The starting design is a 113-residue nanobody directed at a carboxypeptidase regulatory-like domain-containing protein from Actinomycetota. It has no well-defined position on the target, so none of its contacts can be assigned at the outset. All structures and binding effects described here are computed, and none is measured.

Target sequence: MKRFLPVLLLVPLLLAACGDDGSGADADSGVRGVVLLGPQCPVVQEASPCPDEPMPGVEVRALRDGSVVGRDRTDAVGRFEIALAPGTYVLQAIVGTDGPPPTAKPVNAIVLEGSFTDVTVPVDSGIR

Starting nanobody: QVQLVESGGGLVQPGRSLRLSCAASGYTITFRLMAWYRQAPGKQRELVASINSIGNTYYADSVKGRFTISRDNGKNTVYLQMNSLKPEDTAVYYCNVIGGDYWGQGTQVTVSS

Predicted complex (target, then binder):
């Protein structure tokens, strides 16, 4: 009858103390950044700026030792955040199949304890 | 200079559909991240959907599955298809480039029985 299970046993503290490998239980460390599509013009002109374009709705995966250990999908302005334990990761933006542009090369990231590593994940538009 | 002209709003019953259009002039949208926003009376303008130059899209949770953003670069126009409209969708709808300083007059959408 008294099944008073206080939801407070969801103390994230306990999860943080245990520490999962490759996927941070709290949000103390990880990667964050933006997925940018570029170049947008064949030549950058002084009077006609052509900045790289954010890519909304793109899945970004964090891999360690070839396995996906974290992921997020970019927001309306192309930004993402993946909580990760300290370590070395490869980031992949999922933009389609192999072949013609747009294409994304993997990006290396080093995550340090207690901080988020800022990254830019470029996607090649194929415009030359 | 830059103009953004929204159209296609109106008064409709809940559950009906509207298609909004945003014709831009004074610049090309071809390589721009475009968005639809809405503003209800007394509220801040909020982003509803965005679409980049190659068709990647984002939707706010409140409209996901009901609204579809699209673009026609040849007509320099962005669209918002709004299905299954609800009273809480009532607002003035605006389009813009993400980060743009100019705003058009918007188009009123009113969903009421």
């Amino acid at each position: 009858m008294k099944r008073f299970l206080p939801v407070l046993l969801l103390v994230p503290l306990l999860l943080a103390a245990c520490g999962d490998d490759g996927s941070g239980a709290d949000a103390d460390s990880g990667v964050r950044g933006v997925v940018l599509l570029g170049p947008q013009c064949p030549v950058v002109q002084e009077a006609s700026p052509c900045p790289d374009e954010p890519m909304p709705g793109v899945e970004v995966r964090a891999l360690r030792d070839g396995s996906v250990v974290g992921r997020d999908r970019t927001d309306a302005v192309g930004r993402f955040e993946i909580a990760l334990a300290p370590g070395t990761y490869v980031l992949q933006a999922i933009v389609g199949t192999d072949g013609p542009p747009p294409t994304a090369k993997p990006v290396n990231a080093i995550v340090l304890e207690g901080s988020f590593t800022d990254v830019t994940v470029p996607v090649d538009s194929g415009i030359r | 200079q830059v103009q953004l002209v929204e159209s296609g709003g109106g008064l409709v019953q809940p559950g009906r559909s509207l298609r909004l259009s945003c014709a831009a002039s004074g610049y090309t949208i071809t390589f721009r991240l475009m968005a639809w926003y809405r503003q209800a009376p007394g509220k801040q303008r909020e982003l509803v959907a965005s679409i980049n130059s190659i068709g990647n899209t984002y939707y706010a949770d409140s409209v996901k599955g009901r609204f579809t953003i699209s673009r026609d670069n040849g007509k320099n126009t962005v669209y918002l298809q709004m299905n299954s409209l609800k009273p809480e969708d009532t607002a003035v709808y605006y389009c813009n480039v993400i980060g743009g300083d100019y705003w058009g007059q918007g188009t009123q959408v009113t969903v009421s029985s």

Residues are numbered sequentially along each chain, not by an antibody scheme. Each mutant is made from, and compared with, the template: the best design so far.

## Mutant 1: Arg32→Met and Tyr58→Thr

Arg32→Met removes a positive charge from the nanobody's CDR1, and Tyr58→Thr removes an aromatic ring from CDR2. Neither original residue has a known partner. Predicted binding is weaker. The mutant's position is also uncertain, and the effects of the two swaps cannot be separated.

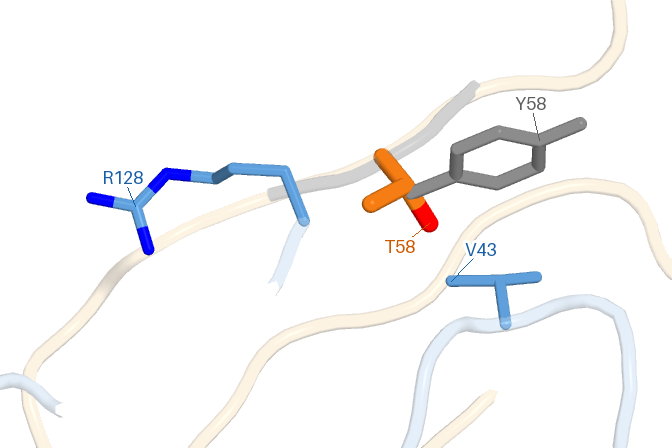
Tyr58→Thr with target Val43 and Arg128, the old binder laid onto the new pose; in the close-ups, old side chains are gray, new ones orange and target residues blue. In every panel, a dashed line is a polar contact in that particular model; the text goes by what most predictions agree on, which may be fewer bonds.

## Mutant 2: Asn56→Ser and Ile98→Phe

This mutant shortens polar Asn56 in CDR2 and makes Ile98 in CDR3 aromatic, both at positions without assigned contacts. The pair is predicted to weaken binding. No reliable interface emerges to show which swap is responsible.

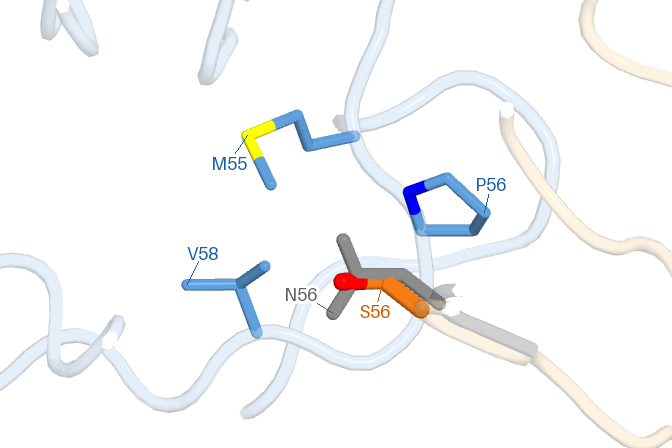
Asn56→Ser with target Met55, Pro56 and Val58.

## Mutant 3: Ile54→Arg

A long, positively charged side chain replaces hydrophobic Ile54 in CDR2, whose partners are undetermined. Predicted binding weakens. The position may prefer a nonpolar residue, though the docking remains too uncertain to show this.

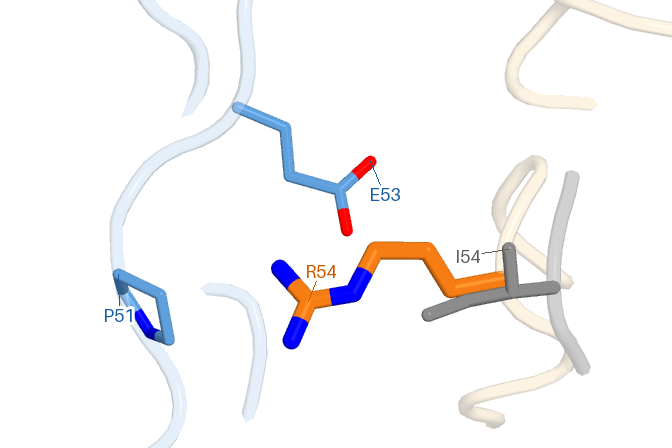
Ile54→Arg with target Pro51 and Glu53, the old binder laid onto the new pose.

## Mutant 4: Ser53→Gly

Ser53 in CDR2, which has no established contact, loses its side chain. The result is weaker predicted binding, still without a settled pose. Glycine adds flexibility and removes a hydroxyl, and either could matter.

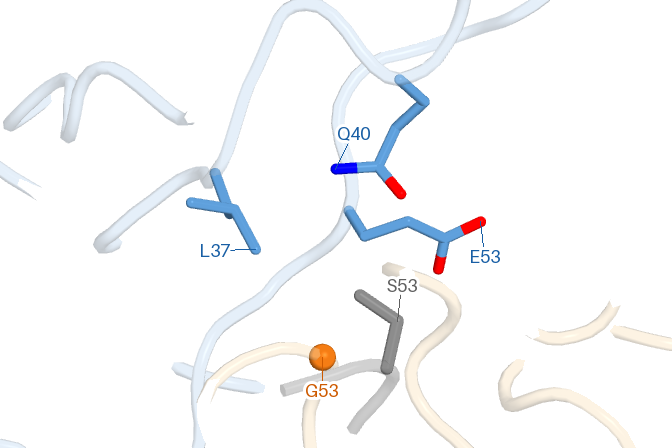
Ser53→Gly with target Leu37, Gln40 and Glu53.

## Mutant 5: Ser53→Tyr

The same serine now gives way to a large ring tipped with a hydroxyl. This swap is predicted to weaken binding, and the nanobody's placement stays unresolved. Since both a smaller and a larger residue lose ground, a compact polar side chain may suit this position.

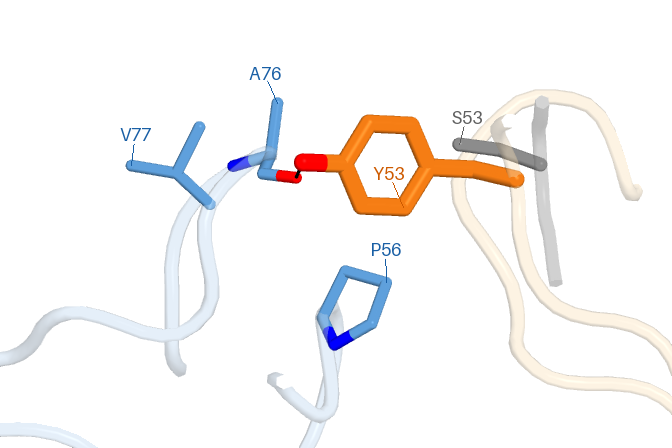
Ser53→Tyr with target Pro56, Ala76 and Val77, the old binder laid onto the new pose.

## Mutant 6: Leu33→Tyr and Asn56→Leu

Leu33 in CDR1 becomes aromatic while Asn56 in CDR2 becomes hydrophobic. Neither has a defined partner in the template. Together they give weaker predicted binding. There are no dependable contacts to explain the loss or assign it to one swap.

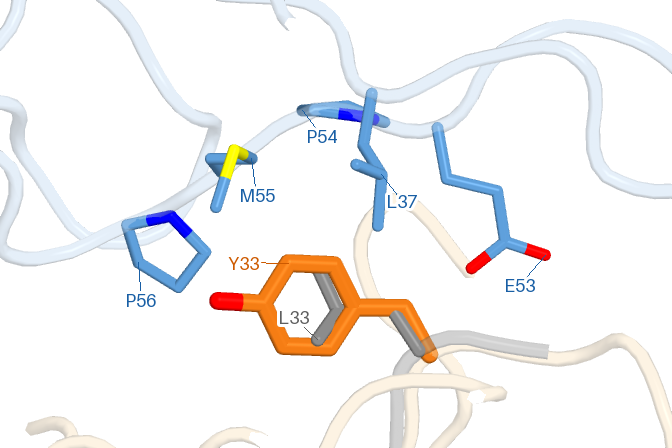
Leu33→Tyr with target Leu37, Glu53, Pro54, Met55 and Pro56, the old binder laid onto the new pose.

## Mutant 7: Asn52→Leu

Leucine replaces Asn52, a CDR2 residue of similar size whose contacts are unknown. Binding is predicted to be weaker. The amide's ability to hydrogen-bond may matter, but the mutant offers no trustworthy pose to confirm it.

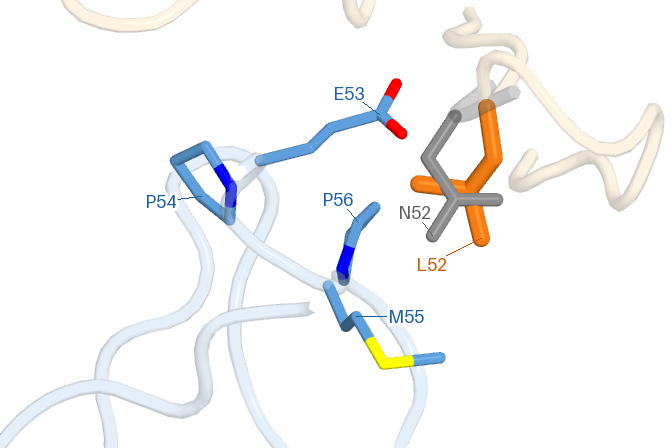
Asn52→Leu with target Glu53, Pro54, Met55 and Pro56.

## Mutant 8: Leu33→Phe

Leu33 in CDR1, still without assigned partners, is exchanged for phenylalanine. The swap weakens predicted binding and leaves the docking ambiguous. Both mutants with a ring here fall behind, suggesting a poor fit for aromatic bulk, although only this one tests it alone.

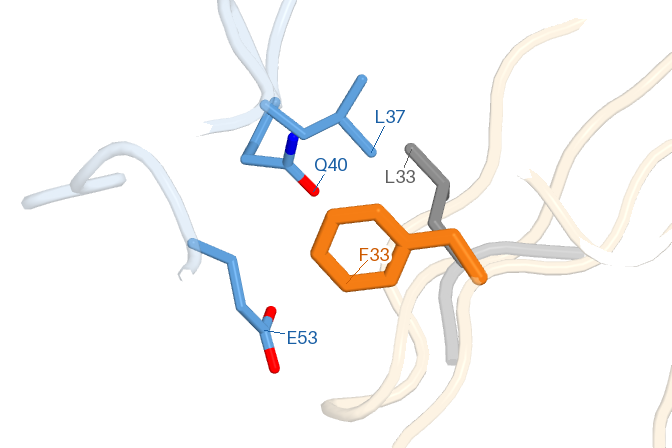
Leu33→Phe with target Leu37, Gln40 and Glu53, the old binder laid onto the new pose.

## Mutant 9: Ile29→Phe

An aromatic ring replaces branched Ile29 in CDR1, another residue with no known partner. Predicted binding is stronger, and this mutant becomes the template. The nanobody now has a defined position on the target, yet Phe29 makes no consistent contact with it. Direct contacts therefore do not explain the gain; the ring may instead help shape CDR1.

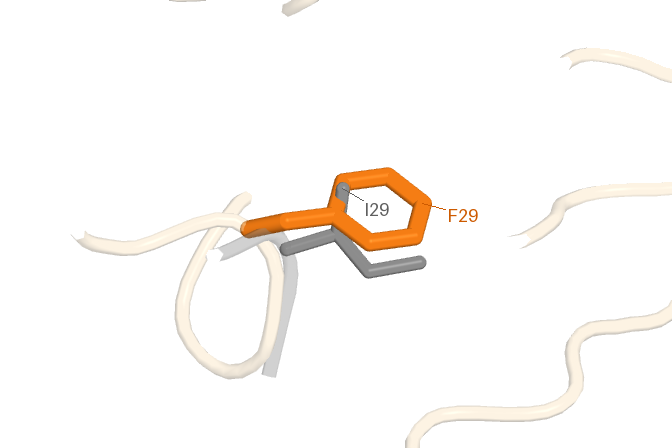
Ile29→Phe, with no target residue close enough to be drawn.

## Mutant 10: Tyr58→Leu

In the new template, Tyr58 of CDR2 rests against target Asp75 and Ala76. Replacing it with leucine is predicted to weaken binding sharply. The defined pose disappears, suggesting that the broad, flat tyrosine ring supplies packing that a shorter, branched side chain cannot.

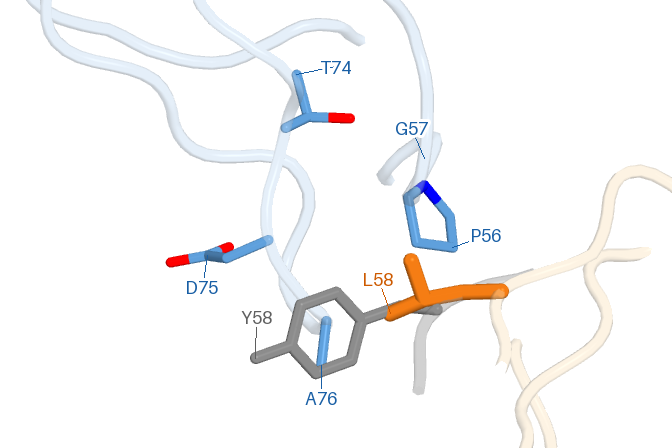
Tyr58→Leu with target Pro56, Gly57, Thr74, Asp75 and Ala76.

## Mutant 11: Asn56→Phe

The nanobody's Asn56 lies against target Pro56. With phenylalanine in its place, predicted binding is much stronger, and the swap joins Phe29 in the template.

Phe56 keeps the proline contact and extends to target Met55, Val58 and Val95, while nearby binder Ile54 gains a contact with target Pro102. These partners are all nonpolar, so the ring probably covers a hydrophobic patch that the small amide left exposed. The earlier serine and leucine swaps here came with second changes and a different template, so they do not show whether a ring is essential.

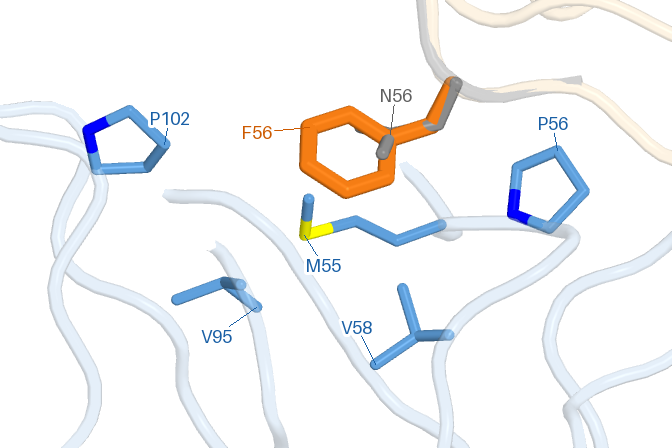
Asn56→Phe with target Met55, Pro56, Val58, Val95 and Pro102.

## Mutant 12: Tyr58→Ile

Tyr58, still against target Asp75 and Ala76, is changed to isoleucine. Predicted binding is far weaker, and the nanobody can no longer be placed reliably. Together with the leucine result, this suggests that hydrophobicity alone cannot replace the tyrosine's shape or hydroxyl. The earlier double mutant containing Thr58 fits that reading.

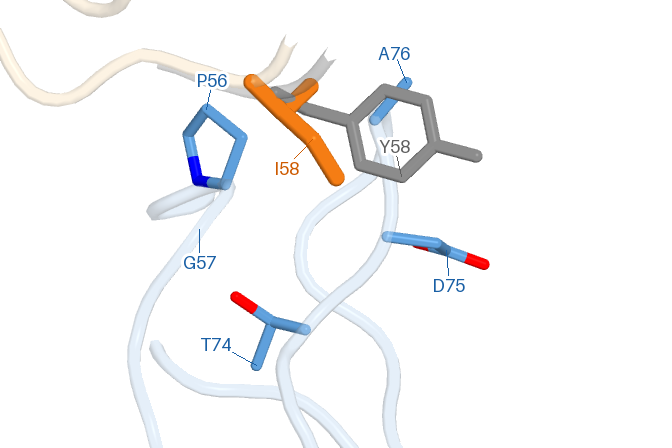
Tyr58→Ile with target Pro56, Gly57, Thr74, Asp75 and Ala76.

## Mutant 13: Ser50→Tyr

Ser50 in CDR2 sits against target Ala76 and hydrogen-bonds to its backbone. Swapping it for tyrosine is predicted to weaken binding greatly. The pose becomes uncertain, probably because a site this close to the target backbone has no room for a ring. Tyrosine's hydroxyl would also lie too far out to make the same bond.

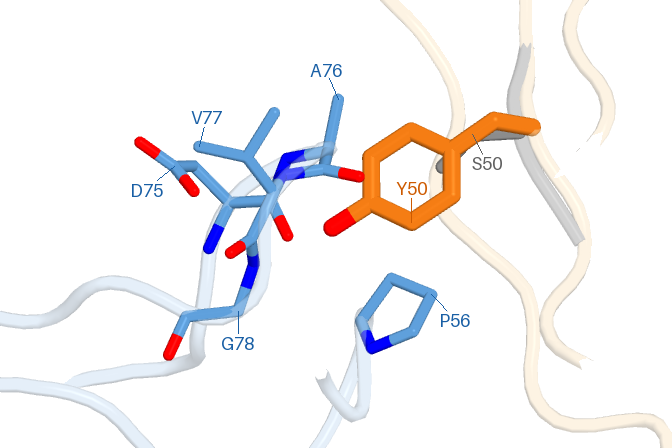
Ser50→Tyr with target Pro56, Asp75, Ala76, Val77 and Gly78, the mutant laid onto the template's pose.

## Mutant 14: Phe31→Ile and Thr57→Ile

Phe31 in CDR1 only grazes target Gln40 and Glu53, and Thr57 in CDR2 lightly brushes target Pro56 and Gly57. Both become isoleucine. The pair is predicted to strengthen binding, and both swaps enter the template. Ile31 has no persistent target contact, while Ile57 keeps the same marginal ones. These contacts do not account for the improvement, and neither swap can be credited alone.

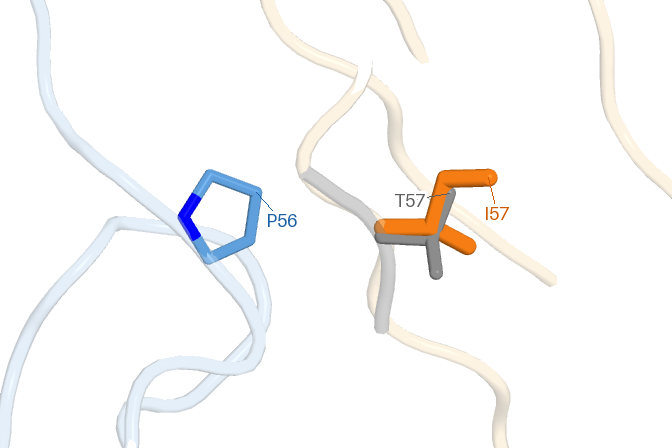
Thr57→Ile with target Pro56.

## Mutant 15: Ile54→Glu

Ile54 in CDR2 nestles against target Leu37 and Pro102. Introducing glutamate makes predicted binding much weaker, so the template is unchanged. Glu54 retains the Leu37 contact but loses Pro102. A charge is probably costly beside these nonpolar residues, which would also fit the earlier loss with arginine.

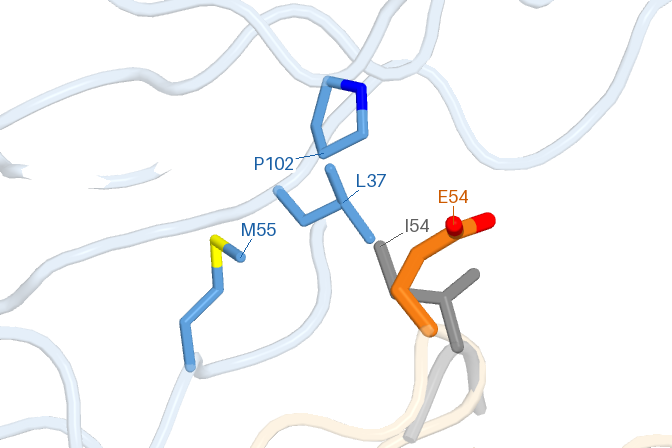
Ile54→Glu with target Leu37, Met55 and Pro102.

## The resulting design

The best design overall is mutant 14, carrying Ile29→Phe, Phe31→Ile, Asn56→Phe and Thr57→Ile. Its predicted binding is much stronger than that of the starting design, and its modelled interface is well defined.

Final nanobody: QVQLVESGGGLVQPGRSLRLSCAASGYTFTIRLMAWYRQAPGKQRELVASINSIGFIYYADSVKGRFTISRDNGKNTVYLQMNSLKPEDTAVYYCNVIGGDYWGQGTQVTVSS

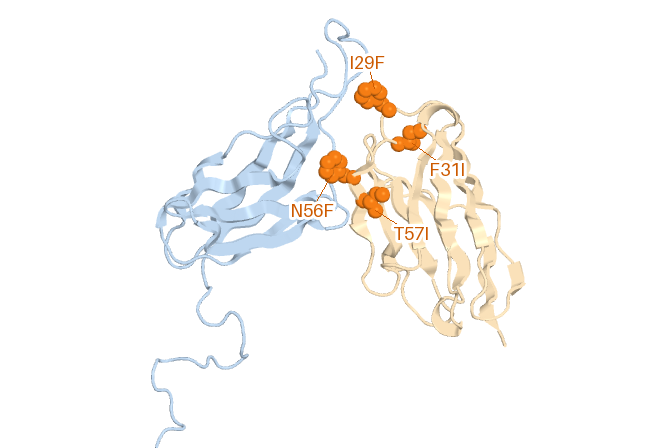
The final complex, with the target pale blue, the binder pale orange and side chains that differ from the start shown as orange spheres.

## What this target favors

The predictions favor an interface led by CDR2, on a site made mostly of target loops. Its hydrophobic part suits an aromatic residue at binder position 56, covering target Met55, Pro56, Val58, Val95 and Pro102. It also suits nonpolar Ile54 against target Leu37 and Pro102.

Beside this patch, compact polar residues are favored. Binder Asn52 hydrogen-bonds to the backbone of target Pro54, and binder Ser53 bonds to target Glu53 through both its side chain and backbone. CDR1 adds Arg32 against target Gln40 and Glu53. It also supplies Leu33, which contacts target Pro54 and Pro56 and bonds to Glu53 through its own backbone.

Around target Ala76, the predictions favor a small hydrogen-bonding residue at binder position 50 and tyrosine at 58. Framework Leu47 also touches that alanine, and Ile98 in CDR3 meets neighboring target Val77. Binder Phe29 and the Ile31/Ile57 pair are worth retaining, although they make little or no direct contact.

The predictions disfavor a charge at binder position 54, aromatic bulk at 33, 50 or 53, glycine at 53, leucine at 52, and aliphatic replacements for Tyr58. The evidence is clearest at 50, 54 and 58, where swaps were tested on a template with a defined pose.